Engineer: The target is a lipoprotein from Pseudomonadota, possibly just one domain of it: MTLDYLDFDYSEDADGTGTFDAMASVQPAQLVHLQAEVARVLAWAHAGFPGECQPLEDGGTWHYDLRGSQETSAPLALEFDAETSRLSATPGFAGAPRTTVCLTLSGSADFCAGFREAFGLD

The starting binder is an antibody Fv: VH: QVQLQQWGAGLLKPSETLSLTCAVYGGSFSIRKLSWIRQPPGKGLEWIGEINHTGKTNYNPSLKSRVTMSVDTSKNQFSLKVSSVTAADTAVYFCARTDIEDLAMDVWGKGTTVTVSS VL: QSVLTQPPSASGTPGQRVSISCSGSSSNIGSTWVWWYQQLPGTAPKLLIFINDERPSGVPDRFSGSKSGTSASLAISGLRSEDEADYYCAARDKSTVGLVFGTGTKVTVL

Modelled complex:
Amino acid sequence: MTLDYLDFDYSEDADGTGTFDAMASVQPAQLVHLQAEVARVLAWAHAGFPGECQPLEDGGTWHYDLRGSQETSAPLALEFDAETSRLSATPGFAGAPRTTVCLTLSGSADFCAGFREAFGLD
Amino acid sequence: QVQLQQWGAGLLKPSETLSLTCAVYGGSFSIRKLSWIRQPPGKGLEWIGEINHTGKTNYNPSLKSRVTMSVDTSKNQFSLKVSSVTAADTAVYFCARTDIEDLAMDVWGKGTTVTVSS
Amino acid sequence: QSVLTQPPSASGTPGQRVSISCSGSSSNIGSTWVWWYQQLPGTAPKLLIFINDERPSGVPDRFSGSKSGTSASLAISGLRSEDEADYYCAARDKSTVGLVFGTGTKVTVL
Repeated sequence: MTLDYLDFDYSEDADGTGTFDAMASVQPAQLVHLQAEVARVLAWAHAGFPGECQPLEDGGTWHYDLRGSQETSAPLALEFDAETSRLSATPGFAGAPRTTVCLTLSGSADFCAGFREAFGLD
Repeated sequence: QVQLQQWGAGLLKPSETLSLTCAVYGGSFSIRKLSWIRQPPGKGLEWIGEINHTGKTNYNPSLKSRVTMSVDTSKNQFSLKVSSVTAADTAVYFCARTDIEDLAMDVWGKGTTVTVSS
Repeated sequence: QSVLTQPPSASGTPGQRVSISCSGSSSNIGSTWVWWYQQLPGTAPKLLIFINDERPSGVPDRFSGSKSGTSASLAISGLRSEDEADYYCAARDKSTVGLVFGTGTKVTVL
């Protein structure tokens, strides 16, 4: 399966336990597609390793952290009046919000090997 | 294209050990799981368990005490053993490959009929 | 639950729509994907629906799947004589960490 938005960086330790980190930042038109992609990744993990979503130190096989934020910005019209030596600033209209999603998955060697195969990460 | 072939003893006496083999042809098996499923005559499908390429197993809890699965990766062969059989173990036994992306059993063997005499 | 409940049979005449329910729990259908398998008489099962509602190549679009809450459904529209078979739903169960099949439904075309 090909991911269009989430671009995972992978790191592993000596025993094959690993971590996948992805960040995606999108405008509103792509948000529903990013959300669907995140849901597909997590649904795969739950379907493939049911009841195993706990940190490895707690006897689990995999776990994740999912965070999101939104930002808006507005342009600022800046004018300098040379006769008065004053700078004026006029705010413009706020733009469409940008959403950023950070998804981290960690898992056992078997989980990480399956994840890389299922999502074509190599 | 991937194919599964099955073989093993089809007629057993009570208390014997059922032993079946499934071989994978026409593709790589790495990072795939193989399941065993059985179907008693006129009855539904029962999942027995699964094994991956490293030999990690997951068994149906109702059968776990009697089931052993193994893999020979050099031959792409997977084995099922069921100990202490009774007439209730009479069934057609299937092996099936699980795809890693959709987790579906997309390739099935033709089945092996096992009969446990009374 | 260690089994998904299906009606034992369903029937229709050619061209009718037949629906097969599959009832599970929050630990299986409510948490994971649903698969459907078709078993023609004397053959191994064949994948019919995966990931709740998707069809593999070669499965006609008159077969459709759906999932809601702890239940799933398979619908066969435009029923044909070749659809006479046994149908099984399947799901993973997170409490037993295994696969469970439905009890099976025999579809008869009258």

Where do they meet?

Analyst: On a mostly helical patch of the target. Trp44, Ala47 and Gly48 lie on one helix, Gly114, Glu117 and Ala118 on another, and Pro50 and Glu52 in a loop. Heavy-chain Ile100 spans both helices, heavy-chain Leu103 and light-chain Trp33 lie against target Trp44, and heavy-chain Arg32 forms a salt bridge with target Glu117. Numbering is sequential along each chain. Every structure and effect on binding here is computed, not measured.

Engineer: Take that design as the template, to be replaced whenever a mutant beats it. Does heavy-chain E101D/light-chain R92Q send predicted binding up, down or nowhere?

Analyst: Far down. Heavy-chain Glu101, in CDR-H3, hydrogen-bonds to the backbone of target Met1 and rests on Ala118, while light-chain Arg92, in CDR-L3, lies against target Pro50. Both replacements are shorter and may not reach, but the mutant cannot be placed reliably, and neither mutation can be blamed alone.

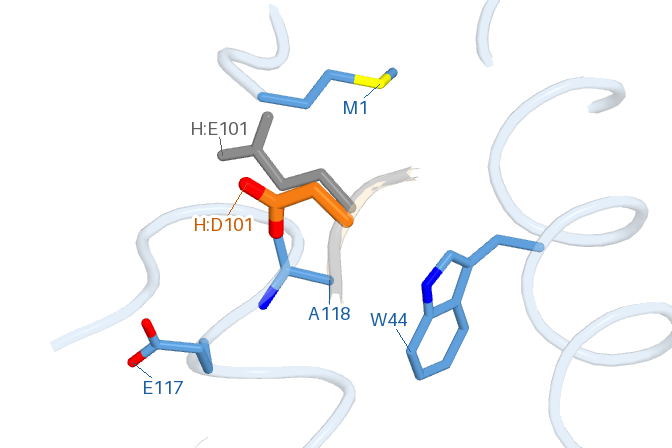
Heavy-chain E101D is laid onto the template's pose, with the old side chain gray, the new one orange, and target Met1, Trp44, Glu117 and Ala118 blue. Throughout, dashed lines are the polar contacts of just the one model drawn; the text follows the consensus of the predictions, so the two can differ.

Engineer: How does heavy-chain I31Y/light-chain R92W rank against the template?

Analyst: About level in predicted binding, so the template stays. Heavy-chain residue 31, in CDR-H1, trades target Glu117 for Ala113. Light-chain Trp92 gives up target Pro50 and only grazes Ala47, while light-chain Trp33 gains target Arg40. The gains and losses may cancel.

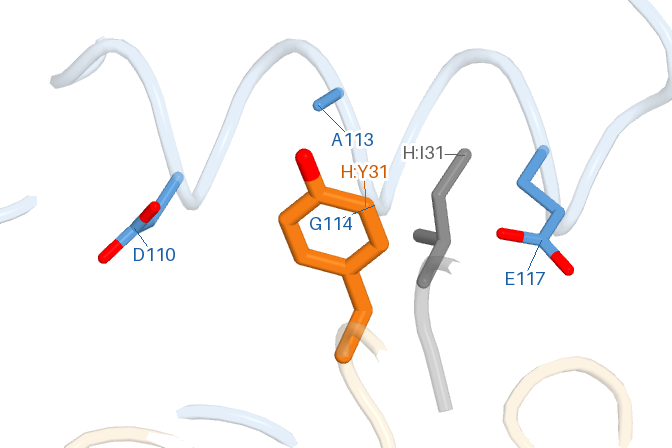
Heavy-chain I31Y is shown with target Asp110, Ala113, Gly114 and Glu117.

Engineer: Does heavy-chain I31K/light-chain I51D bind more or less avidly?

Analyst: Much less avidly, by prediction, with no dependable pose. Heavy-chain Ile31 rests on target Glu117, and light-chain Ile51, in CDR-L2, brushes target Arg40. Both new charges look complementary, so the contacts don't explain the loss.

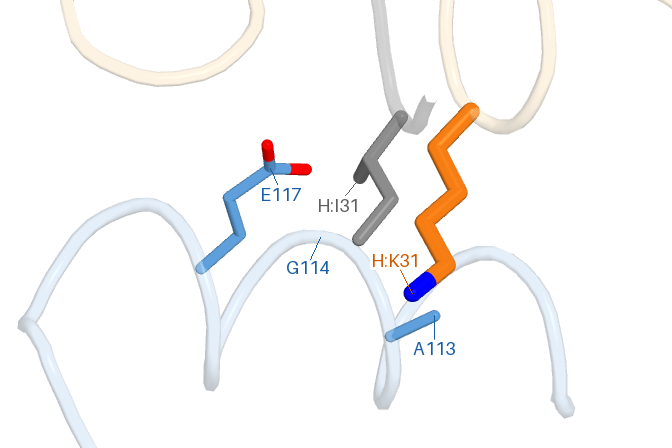
Heavy-chain I31K is shown with target Ala113, Gly114 and Glu117.

Engineer: Suppose heavy-chain L103A is introduced. What happens to binding?

Analyst: It is expected to weaken sharply. This CDR-H3 leucine covers target Trp44, Ala47 and Gly48, a nonpolar surface where small residues leave room for a branched side chain. Alanine probably leaves that space unfilled, and the mutant has no clear placement.

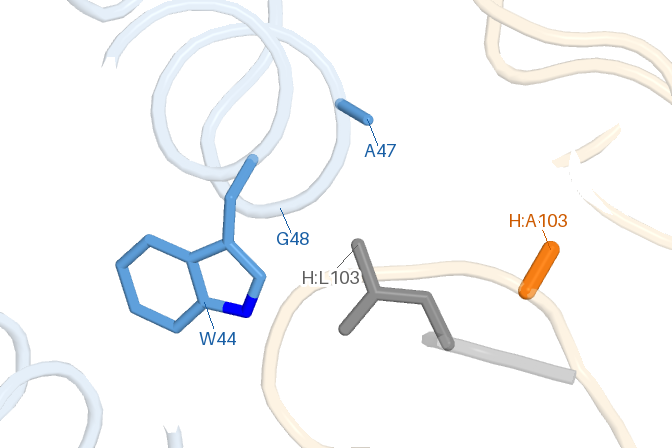
Heavy-chain L103A is laid onto the template's pose beside target Trp44, Ala47 and Gly48.

Engineer: Is heavy-chain K56W/light-chain T32K predicted to strengthen or weaken binding?

Analyst: Predicted to weaken it greatly, leaving no trustworthy pose. Heavy-chain Lys56, in CDR-H2, only skims target Glu52 and Asp110, as light-chain Thr32, in CDR-L1, does target His46. Removing a positive charge near two acids may hurt, but the mutations' effects cannot be separated.

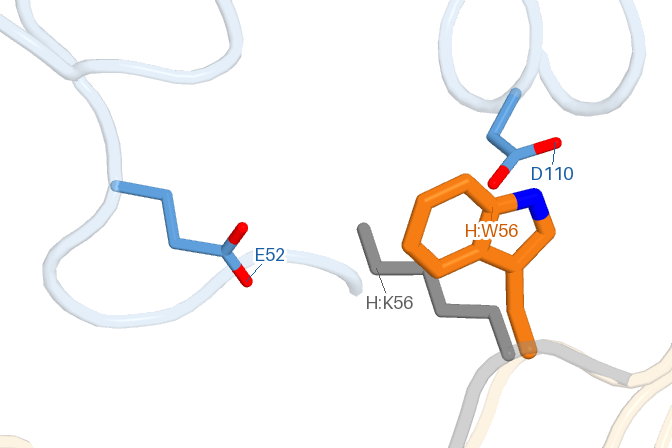
Heavy-chain K56W is laid onto the template's pose beside target Glu52 and Asp110.

Engineer: Would light-chain R92K count as affinity-maturing?

Analyst: No, it severely erodes predicted affinity, and the pose becomes uncertain. Lysine keeps the charge but lacks arginine's flat guanidinium group, which may suit the surface around target Pro50. Yet tryptophan here is tolerated alongside heavy-chain I31Y without that contact, so the explanation is incomplete.

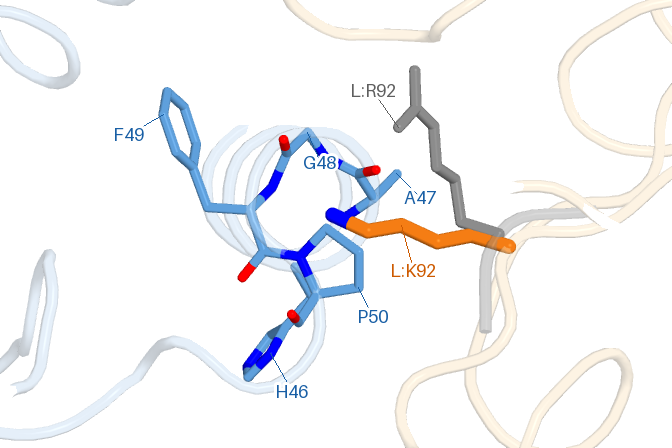
Light-chain R92K is laid onto the template's pose beside target His46 through Pro50.

Engineer: Up, down or flat for light-chain K94E?

Analyst: Predicted binding is flat. In CDR-L3, the lysine grazes target Pro50 and Gly51, whereas glutamate leans on target His46 and hydrogen-bonds to it. Light-chain Arg92 also gains target Ala47. The new bond may merely repay the cost of displacing water, and the mutation is not kept.

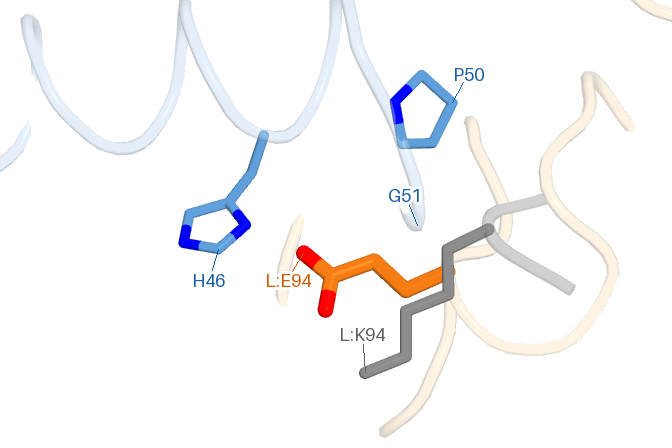
Light-chain K94E is shown with target His46, Pro50 and Gly51.

Engineer: Where does heavy-chain E101Y rank?

Analyst: Far below the template in predicted binding. Glutamate contacts target Met1 and Ala118, while the tyrosine mutant has no credible pose. A rigid ring may fit this spot poorly.

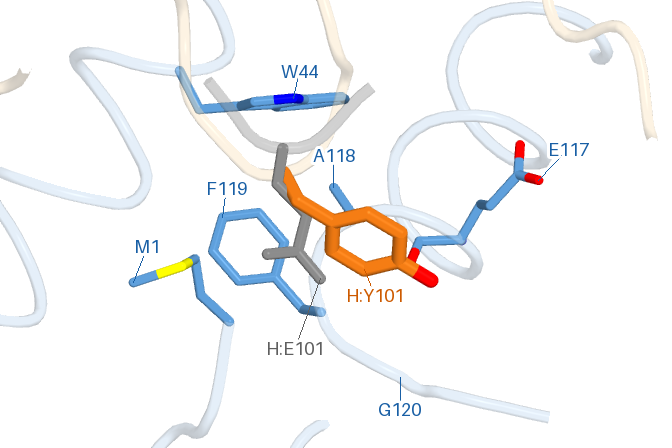
Heavy-chain E101Y is shown with target Met1, Trp44 and Glu117 through Gly120.

Engineer: Does light-chain I51F bind less or more avidly?

Analyst: Much more avidly in the prediction, and it becomes the template. Where isoleucine hardly reaches target Arg40, phenylalanine lies against both Arg40 and Met1. The larger ring probably fills a gap, and aromatic faces pair well with arginine and methionine. Heavy-chain Ile31 also gains target Ala113, and light-chain Trp33 gains target Arg40.

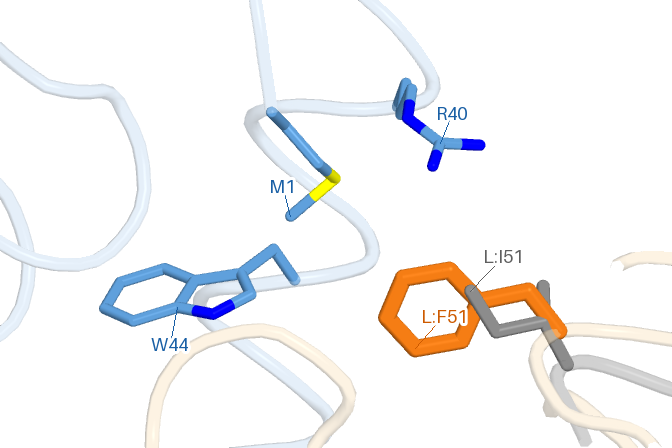
Light-chain I51F is shown with target Met1, Arg40 and Trp44.

Engineer: Suppose this template receives heavy-chain L103T/light-chain E54D. What follows?

Analyst: Binding is expected to fall steeply, with no reliable pose. Threonine offers target Trp44, Ala47 and Gly48 less nonpolar surface than leucine. Light-chain Glu54, in CDR-L2, forms a salt bridge with target Arg40 that the shorter aspartate may struggle to make. Either or both could be responsible.

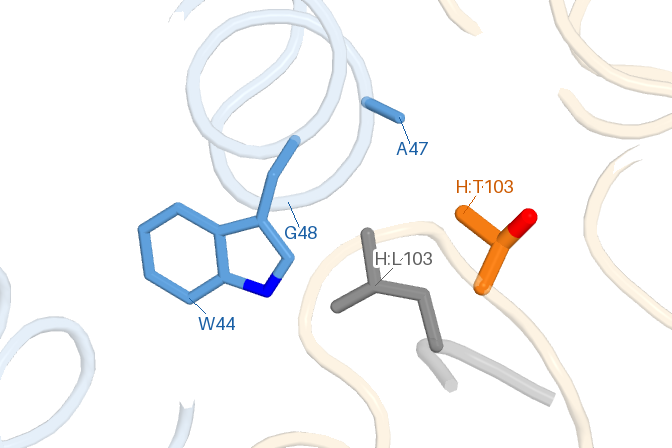
Heavy-chain L103T is laid onto the template's pose beside target Trp44, Ala47 and Gly48.

Engineer: Does heavy-chain I31L strengthen or weaken binding?

Analyst: It is predicted to weaken it. Isoleucine touches target Ala113 and Glu117, but leucine keeps only Ala113, and light-chain Trp33 loses target Ala47. The two side chains are isomers, so shape appears to matter.

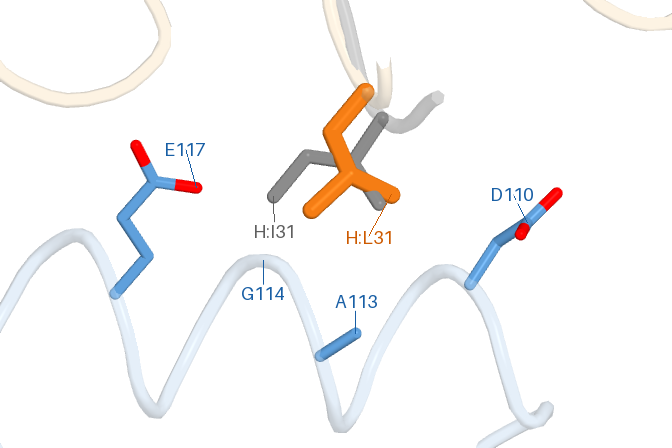
Heavy-chain I31L is shown with target Asp110, Ala113, Gly114 and Glu117.

Engineer: Is heavy-chain S30A/L103F an affinity-maturing change?

Analyst: No, modelled affinity drops. Heavy-chain residue 30, in CDR-H1, has no lasting target contact either way, and heavy-chain Phe103 keeps leucine's partners. Around them, heavy-chain Ile31 gains target Gly114, and light-chain Trp33 and Trp35 gain target His46 and Ala47, respectively. However, light-chain Trp33 loses target Arg40 and Trp44, and light-chain Phe51 loses target Arg40. The new ring may crowd its neighbours, though its effect isn't isolated.

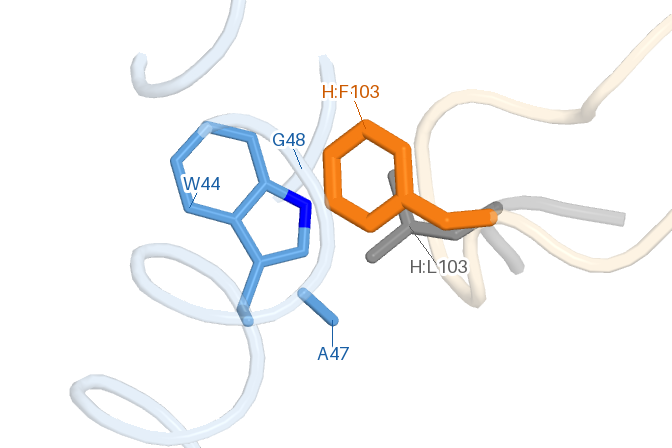
Heavy-chain L103F is shown with target Trp44, Ala47 and Gly48.

Engineer: Light-chain V97F: up, down or flat?

Analyst: Predicted binding goes up, making this the template. The CDR-L3 valine by now rests on target Pro50, and phenylalanine extends that contact to Gly51. Proline's ring and glycine's exposed backbone plausibly make a good seat for an aromatic face.

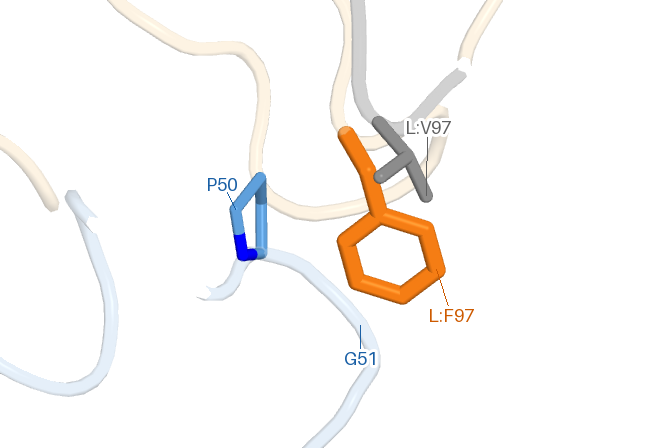
Light-chain V97F is shown with target Pro50 and Gly51.

Engineer: How should heavy-chain K33F be ranked?

Analyst: Far below the template, as computed. This CDR-H1 lysine hydrogen-bonds to the backbone of target Gly48, which phenylalanine can only brush. The pose shifts, heavy-chain Ile31 loses target Glu117, and heavy-chain Ile100 loses target Gly114. That bond seems to help hold the binder in register.

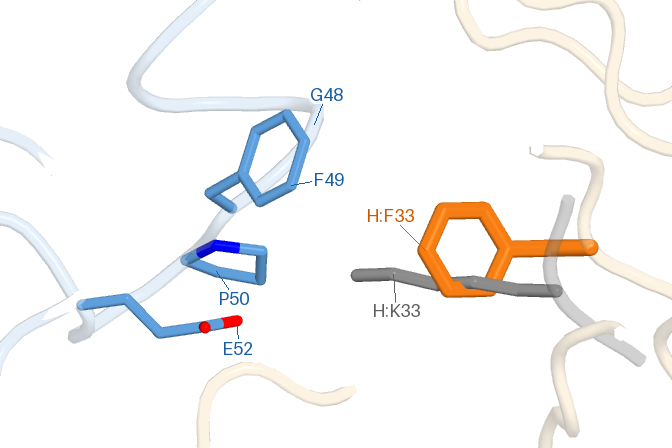
Heavy-chain K33F is shown with target Gly48, Phe49, Pro50 and Glu52.

Engineer: Does heavy-chain E101K/light-chain W33V bind more or less avidly?

Analyst: More avidly, by prediction, so both mutations are kept. Heavy-chain Lys101 gives up the bond to target Met1 and only skims Arg40, Trp44, Glu117 and Ala118. In CDR-L1, light-chain Trp33 covers target Arg40, Ala43, Trp44 and Ala47, whereas valine just grazes the alanines. Heavy-chain Ile31 loses target Glu117, but light-chain Trp35 gains target Ala47 and light-chain Phe51 gains target Trp44. Those rings may have room to settle closer, though neither mutation can take the credit alone.

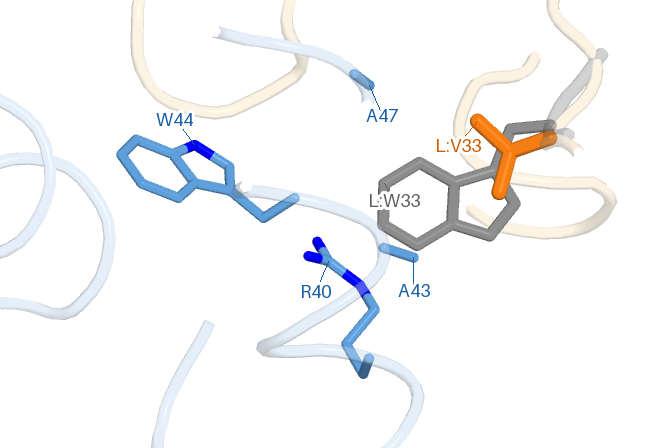
Light-chain W33V is shown with target Arg40, Ala43, Trp44 and Ala47.

Engineer: Which design is best overall?

Analyst: The one carrying heavy-chain E101K and light-chain W33V/I51F/V97F, with a confidently modelled interface and far better predicted binding than the start: VH: QVQLQQWGAGLLKPSETLSLTCAVYGGSFSIRKLSWIRQPPGKGLEWIGEINHTGKTNYNPSLKSRVTMSVDTSKNQFSLKVSSVTAADTAVYFCARTDIKDLAMDVWGKGTTVTVSS VL: QSVLTQPPSASGTPGQRVSISCSGSSSNIGSTVVWWYQQLPGTAPKLLIFFNDERPSGVPDRFSGSKSGTSASLAISGLRSEDEADYYCAARDKSTFGLVFGTGTKVTVL

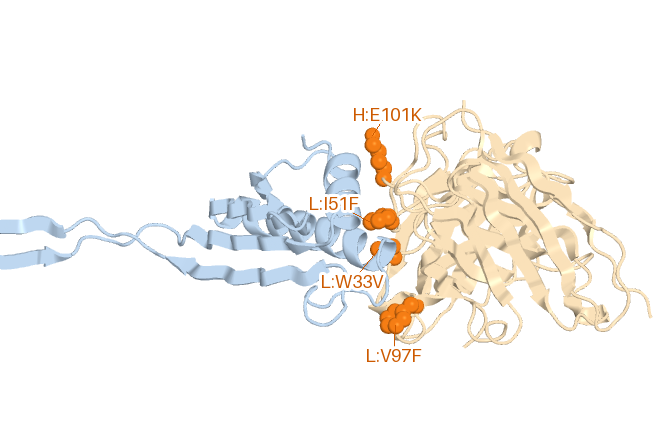
The final complex shows the target in pale blue, the binder in pale orange and the mutated side chains as orange spheres.

Engineer: What does this target want from a binder?

Analyst: The predictions favor an aliphatic centre: heavy-chain Ile100 against target Trp44, Gly114 and Glu117, with its backbone hydrogen-bonded to Trp44, and heavy-chain Leu103 over target Trp44, Ala47 and Gly48. They favor aromatic rings alongside, with light-chain Phe51 on target Arg40, Ala43 and Trp44, light-chain Trp35 on target Ala47, and light-chain Phe97 on target Pro50 and Gly51.

Polar partners surround these. Heavy-chain Arg32, His53 and Lys56 meet target Glu117, Asp110 and Glu52, respectively, and light-chain Glu54 meets target Arg40. Heavy-chain Lys33 and light-chain Arg92 hydrogen-bond to the target backbone at Gly48 and Ala47.

The predictions argue against shrinking heavy-chain Leu103, and less clearly against enlarging it. They also disfavor rings at heavy-chain positions 33 and 101, and even the conservative swaps heavy-chain I31L and light-chain R92K.